# Nanobody mutations at a TfoX/Sxy interface

The target was a TfoX/Sxy family protein from Xanthomonadales, or possibly one domain of it. Its site comprised strands, loops and a small stretch of helix, presenting both aromatic and basic side chains. All structures and binding outcomes described here were computed rather than measured.

Target sequence: MTQGRASKTNLASEYVAYIADQLSAHREVQVKRFFGGVALLANNIQFAIIMKDTLYFCVHPDNRQHYLDRGMGPFTYQTAKGTVSVQRYYEVPADILEDSEILASWMDIAMVDARQ

Starting nanobody sequence: DVQLVESGGGLVQPGGSLRLSCAASGRDVDEYVMGWFRQAPGKEREFVVAINWEESQQDAVSLEGRFTISRDNAKNTVYLQINSLRPEDTAVYYCASQDPNSLRDVNPPSYWDYWGQGTLVTVSS

Backbone model:
Amino acid sequence: MTQGRASKTNLASEYVAYIADQLSAHREVQVKRFFGGVALLANNIQFAIIMKDTLYFCVHPDNRQHYLDRGMGPFTYQTAKGTVSVQRYYEVPADILEDSEILASWMDIAMVDARQ
Amino acid sequence: DVQLVESGGGLVQPGGSLRLSCAASGRDVDEYVMGWFRQAPGKEREFVVAINWEESQQDAVSLEGRFTISRDNAKNTVYLQINSLRPEDTAVYYCASQDPNSLRDVNPPSYWDYWGQGTLVTVSS
């Protein structure tokens, strides 16, 4: 709503606003710039990033299979030497985004995983 | 194996500008997150600015955009441009790199793998 100021920091996309709103129903979420996207923080812990309108949660290797079972993969980017896969962040499945109780559960796990 | 060497520090007047350099070896500056921290006397080391593989910059909110990072891939070097210098900018400035596979919060110094030895910037009062 008024999280942005006179500088164009009020969310660059409707997607970021939507995700922040969905997660804030469960816990207070801070949205901050993070390079070319945003980071999402709760209790000062960066548990998620949004890059190119895609939400990724922090995932410890012990919890990675839940994402893999749903066909989700890690955040990736391209360099001159090839594709880099960022195993710390996995894409959140779209069906999870639409179920507030399951989303809240995955968010809580991501907050624990982010501490590790 | 990884070495980061800062240079360009010195004595400057308030309101002036200064450019610091960080020459890297053992890591390509365009494939890692590169950043600058500073440590004022009696203070903890604090984040200043970082640049990622896509030249996207992340800066500390409290520094009001007076600090700009850039890189020259051919020289494997990153730069810190400091504008509108104030006496409170007096500090040792450190270059650092972070493994992109972790892609963690930039603010905690403990999330950065390699550090230079620092270069002193003194802003006269």

Numbering is sequential along each chain, not by an antibody scheme. In the starting model, binder Val33, Ala50, Asn52, Ser56, Gln58 and Val106 surrounded target Phe35. Binder Trp53 lay against target Phe75 and Tyr77, and binder Leu103 against target Phe34, Phe75 and Val86. Salt bridges joined binder Asp28 and Glu31 to target Lys81, and binder Asp59 to target Arg33.

Each step mutated the binding loops (CDRs) of the running best, initially the starting nanobody. Mutations were carried forward only where stated.

## Contacts across the three CDRs

Step 1 changed alanine 50 to tyrosine, asparagine 52 to tryptophan and asparagine 101 to tyrosine. Benchmarked against the running best, the variant ranked lower for predicted binding. Binder Trp52 reached target Phe75 and Tyr77, and both new tyrosines gained hydrogen bonds. However, binder Ser56 lost its contacts with target Phe35 and Gly36, suggesting that the added bulk disturbed CDR2.

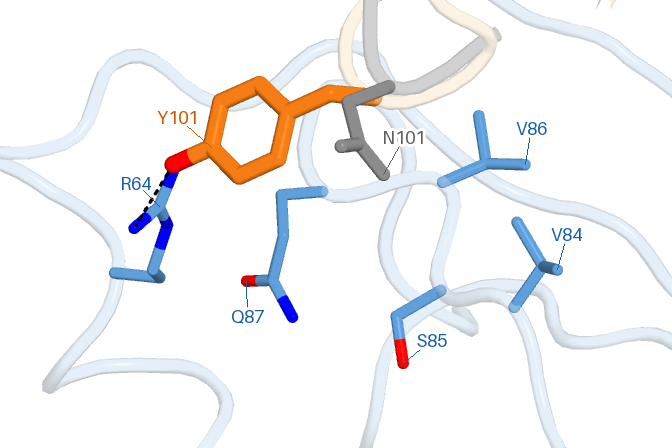
Asparagine 101 to tyrosine near target Val84 to Gln87, with the old side chain gray, the new one orange and target residues blue. Only one of the repeated predictions is pictured each time, with dashes for its possible hydrogen bonds; a bond that most other predictions lack is treated as absent in the text.

Step 2, glutamate 31 to leucine with asparagine 101 to leucine, gave a weaker predicted hit than the running best. Binder Leu31 still touched target Lys81 but could not form a salt bridge, and binder Leu101 only grazed the surface. The bridge between binder Asp59 and target Arg33 also disappeared, so lost charge pairing was a plausible cause.

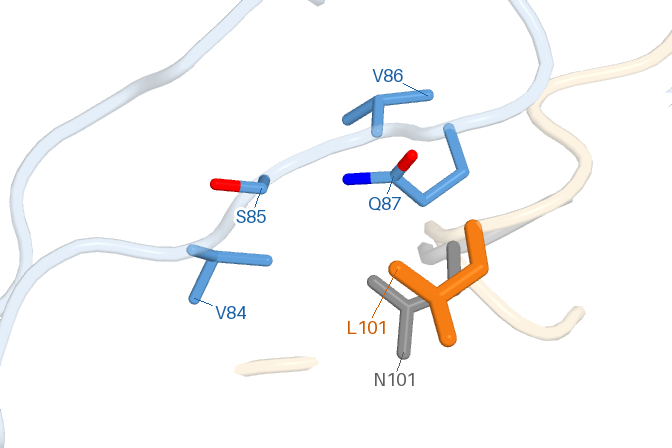
Asparagine 101 to leucine beside target Val84 to Gln87.

In step 3, after aspartate 28 to glycine and alanine 50 to arginine, predicted affinity was greatly reduced. The complex could not be modelled reliably. One mutation removed a charge partner of target Lys81, and the other put a long cation where a methyl group had met target Phe35. Either might have been responsible.

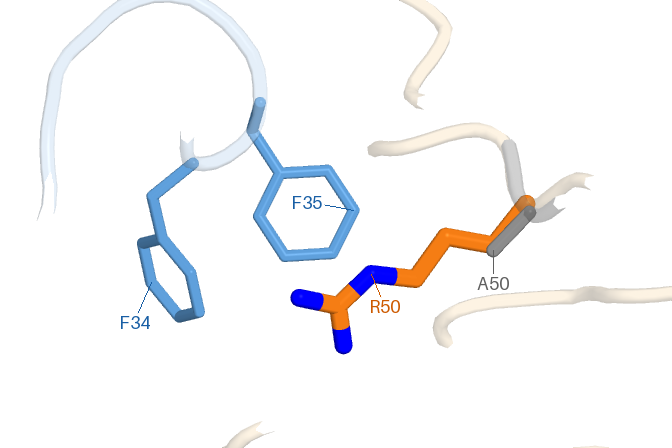
Alanine 50 to arginine with target Phe34 and Phe35.

With glutamate 54 to leucine, aspartate 59 to arginine and aspartate 105 to serine, the step 4 binder was predicted to bind far less avidly. No dependable arrangement emerged. Every mutation removed an acid, and binder Arg59 might have repelled target Arg33, the former partner of that position.

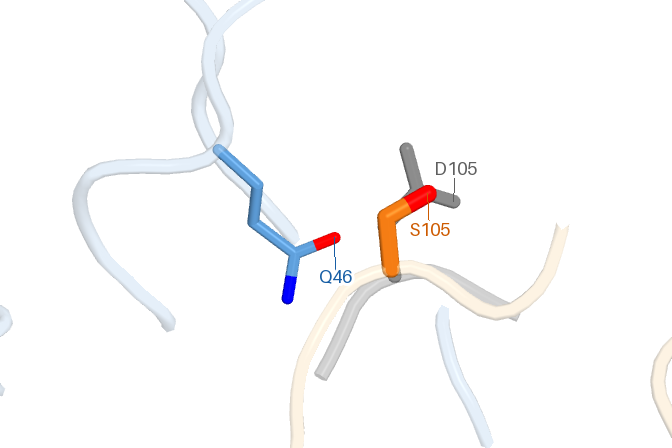
Aspartate 105 to serine beside target Gln46.

Step 5 combined alanine 50 to valine, proline 100 to isoleucine and aspartate 105 to arginine, and was expected to weaken binding greatly. The original residues had touched target Phe35, Tyr77 and Gln46, respectively. Larger replacements may have crowded these contacts or reshaped CDR3, but the binder's placement was too uncertain to tell.

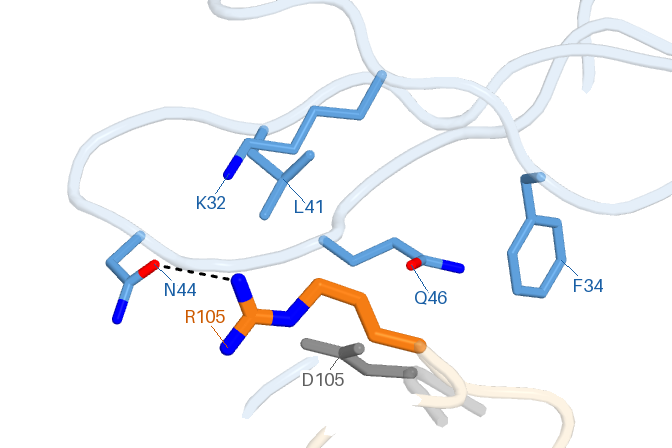
Aspartate 105 to arginine near target Lys32, Leu41 and Gln46.

Step 6 changed asparagine 101 to glutamate and serine 102 to arginine, and the variant ranked about equally with the running best for predicted binding. Both positions gained main-chain hydrogen bonds to target Arg88. These were perhaps offset by the loss of binder Gln58's bond to target Phe34 and binder Asp59's salt bridge.

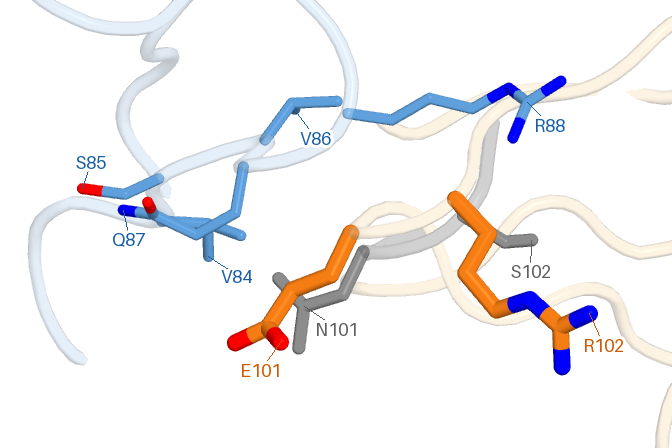
Asparagine 101 to glutamate and serine 102 to arginine alongside target Val84 to Arg88.

## The rim around target Phe35

Step 7, with valine 33 to leucine, serine 56 to threonine and asparagine 101 to tyrosine, gave a comparable predicted hit. Binder Leu33 and Thr56 both stayed against target Phe35. Binder Tyr101 gained contact with target Val84, but the hydrogen bond to target Gly36 and binder Pro100's contact with target Tyr77 were lost.

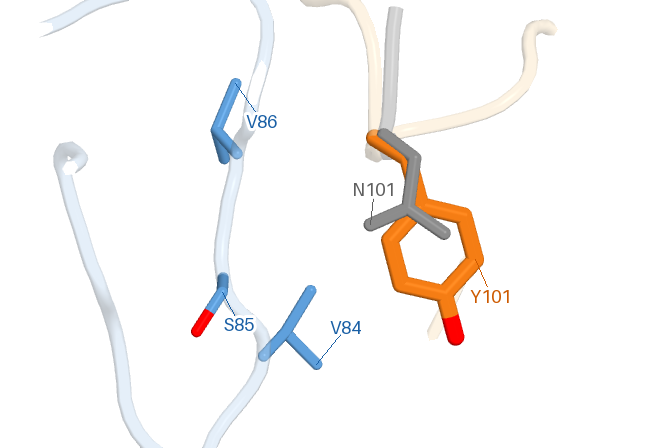
Asparagine 101 to tyrosine with target Val84, Ser85 and Val86.

In step 8, after valine 33 to isoleucine, glutamine 57 to threonine and glutamine 58 to asparagine, predicted affinity improved. Binder Ile33 offered target Phe35 a slightly larger hydrophobic group, while the shorter binder Asn58 rested against both target Phe34 and Phe35 and bonded to their backbone. A closer fit may have outweighed the hydrogen bonds lost to target Arg33 and Gly36, though no single mutation could be credited. All three were carried forward.

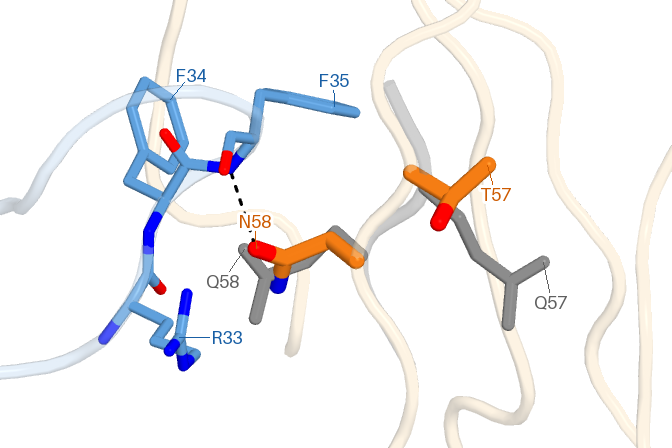
Glutamine 58 to asparagine and glutamine 57 to threonine beside target Arg33, Phe34 and Phe35.

## Acidic positions in the CDRs

With aspartate 99 to glycine alone, the step 9 binder was predicted to bind more avidly. Neither residue contacted the target consistently, so the effect was probably indirect, through loop flexibility or removal of the charge. Hydrogen bonds appeared from binder Glu31, Ser56 and Asn58 to target Tyr77, Gly36 and Arg33, respectively, although binder Pro100 lost its packing against target Tyr77. Gly99 joined the running best.

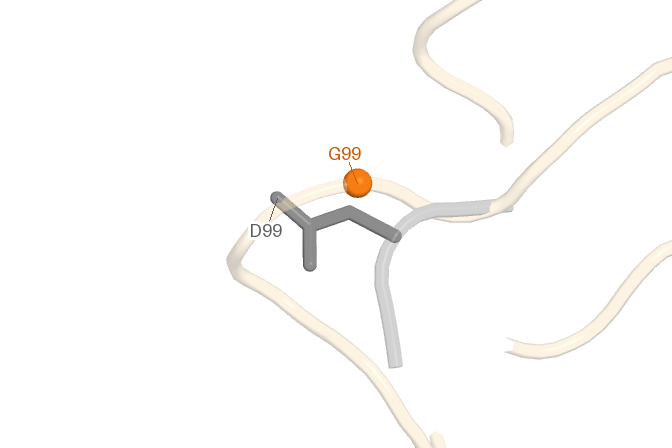
Aspartate 99 to glycine, with no target residue near enough to draw.

Step 10, aspartate 28 to threonine with glutamate 55 to glycine, was expected to leave binding essentially as it was. Target Lys81 lost its salt bridge with binder position 28 but gained one with binder Glu31, which may have compensated. Binder position 55 had no lasting target contact in either form.

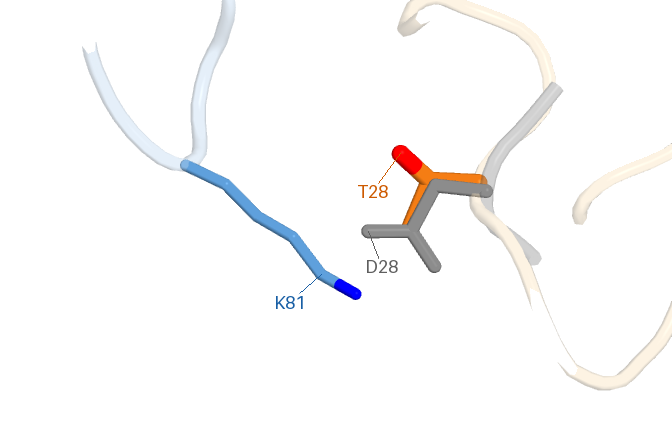
Aspartate 28 to threonine beside target Lys81.

Step 11 changed tryptophan 53 to aspartate, threonine 57 to valine and aspartate 105 to leucine. The variant ranked far below the running best for predicted binding, and its position on the target was unresolved. Exchanging the indole that covered target Phe75 and Tyr77 for a small anion seemed the likeliest cause, since the other positions made only marginal contact, but it was not tested alone.

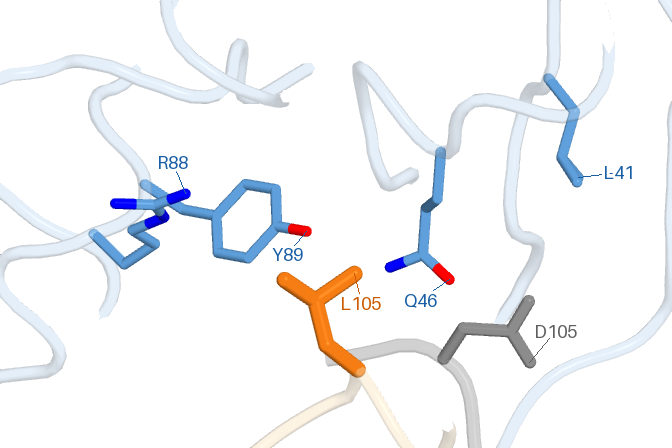
Aspartate 105 to leucine among target Leu41, Gln46, Arg88 and Tyr89.

## The aromatic surface around target Phe34 and Phe35

Step 12, asparagine 58 to methionine, gave a predicted hit comparable to the running best. Methionine gave up the amide's hydrogen bonds to the target backbone but lay along target Arg33, Phe34 and Phe35. Flexible nonpolar packing apparently substituted for the polar contacts.

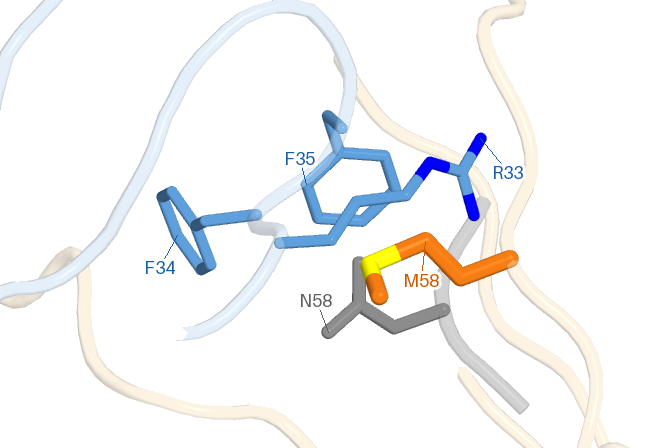
Asparagine 58 to methionine with target Arg33, Phe34 and Phe35.

In step 13, after asparagine 58 to phenylalanine, predicted affinity was greatly reduced. The ring touched target Arg33 and Phe35 but no longer Phe34. Because methionine had lost the same hydrogen bonds without evident cost, the rigid, broad shape of phenylalanine was the more probable problem.

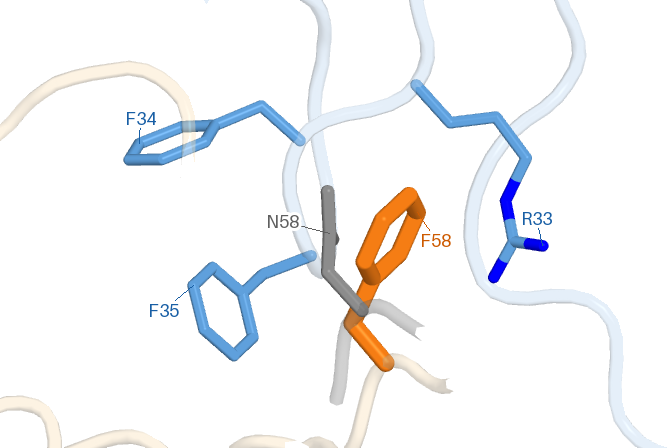
Asparagine 58 to phenylalanine with target Arg33, Phe34 and Phe35.

With leucine 103 to isoleucine, the step 14 binder was predicted to bind much as before. The isomer lost contact with target Phe75 and a hydrogen bond to target Gln46, yet remained against target Phe34, Val86 and Tyr89. This hydrophobic patch seemed to accept either branching pattern.

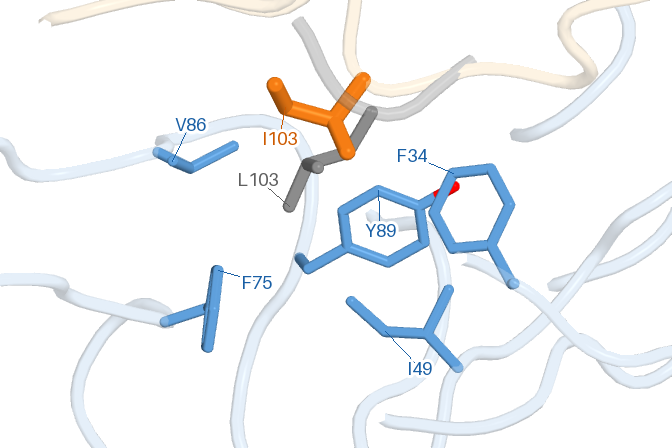
Leucine 103 to isoleucine among target Phe34, Ile49, Phe75, Val86 and Tyr89.

Step 15, asparagine 52 to tyrosine, was expected to weaken binding. The new ring kept contact with target Phe35 and added packing and a hydrogen bond with target Tyr77, but binder Ser56 and Asn58 lost their bonds to target Gly36 and Arg33. As with tryptophan in step 1, a large residue here may have gained contacts by displacing its neighbours.

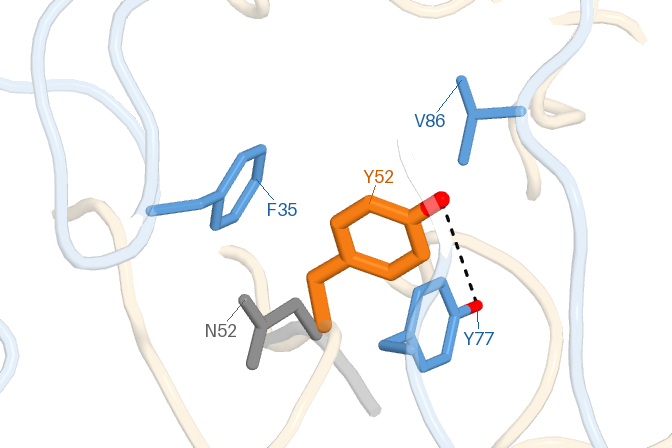
Asparagine 52 to tyrosine near target Phe35, Tyr77 and Val86.

Step 16 changed serine 56 to glycine, and the variant ranked about level with the running best for predicted binding. Glycine only brushed target Phe35 and lacked the hydroxyl that had bonded to target Gly36. That bond therefore appeared dispensable, and its loss alone was unlikely to explain earlier declines.

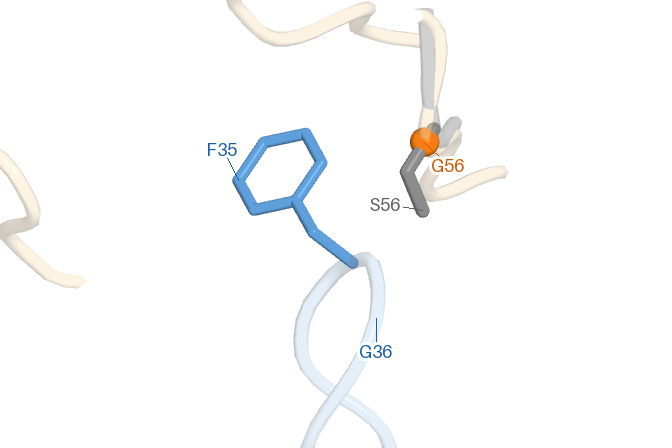
Serine 56 to glycine beside target Phe35 and Gly36.

Step 17, with isoleucine 33 to valine, serine 56 to leucine and asparagine 58 to leucine, gave a weaker predicted hit. All three residues still touched target Phe35. Binder Leu58, however, had neither asparagine's hydrogen bonds nor the contact with target Phe34 that methionine had preserved. This may have contributed, as may the smaller binder Val33.

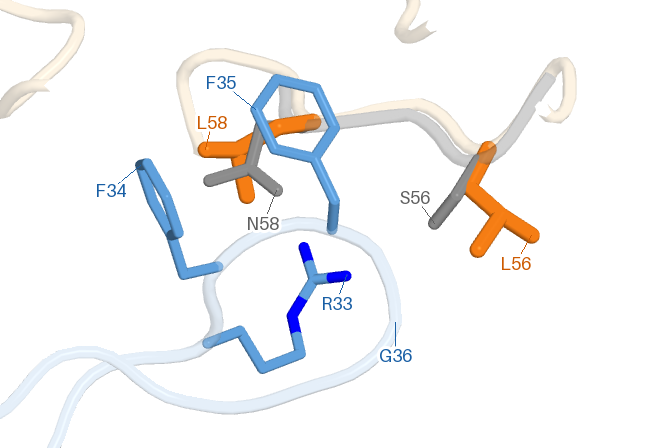
Asparagine 58 to leucine and serine 56 to leucine along target Arg33 to Gly36.

## CDR1 and CDR3 near target Tyr77

In step 18, after tyrosine 32 to glycine and asparagine 101 to arginine, predicted affinity improved. Binder Tyr32 had only skimmed target Tyr77, whereas the backbones of binder Gly32 and Pro100 now bonded to it, replacing the bond from binder Glu31. Binder Asp30 also bonded to the backbone of target Ala80. Removing the ring may have let CDR1 settle closer, although a contribution from the lightly contacting binder Arg101 could not be excluded. Both mutations were kept.

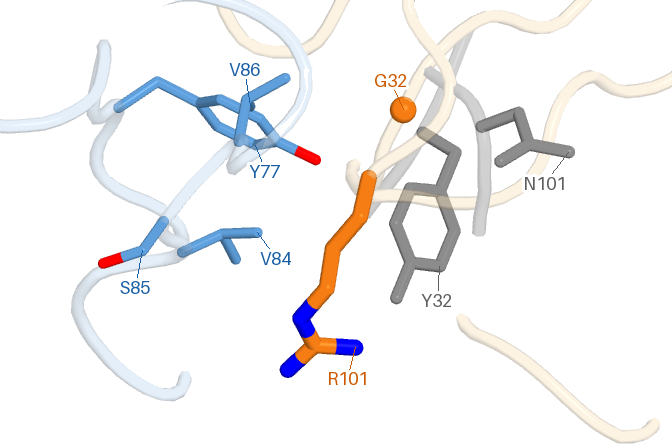
Tyrosine 32 to glycine and asparagine 101 to arginine near target Tyr77 and Val84 to Val86, with the old binder laid onto the new pose.

## The whole interface

The best design overall carried Gly32, Ile33, Thr57, Asn58, Gly99 and Arg101. It ranked far above the starting nanobody for predicted binding, and its interface was modelled with confidence.

Final nanobody sequence: DVQLVESGGGLVQPGGSLRLSCAASGRDVDEGIMGWFRQAPGKEREFVVAINWEESTNDAVSLEGRFTISRDNAKNTVYLQINSLRPEDTAVYYCASQGPRSLRDVNPPSYWDYWGQGTLVTVSS

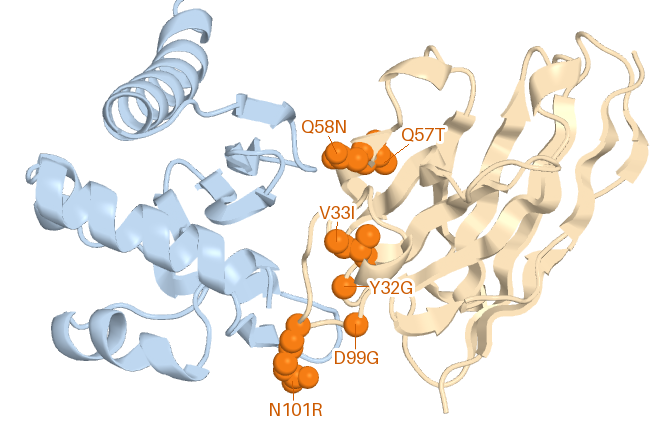
The final complex, with the target pale blue, the binder pale orange and side chains that differ from the start as orange spheres.

The predictions favored enclosing target Phe35 with compact binder residues: aliphatic Ile33, Ala50 and Val106, and the amides Asn52 and Asn58. Methionine was also tolerated at position 58. They favored retaining aromatic binder Trp53 against target Phe75 and Tyr77, leucine or isoleucine at binder position 103, and an acid within reach of target Lys81. Glycine was favored at binder position 99 and, together with Arg101, at position 32, where the backbone could bond to target Tyr77.

The clearest things to avoid in the binder were tyrosine at 52 and phenylalanine at 58, each disfavored on its own. Enlarging Ala50, replacing Trp53 or Asp105, and reversing the charge of Asp59 also accompanied poorer predictions, though these were tried only in combinations. Overall, the models favored a close fit around the target's aromatic rings over added bulk.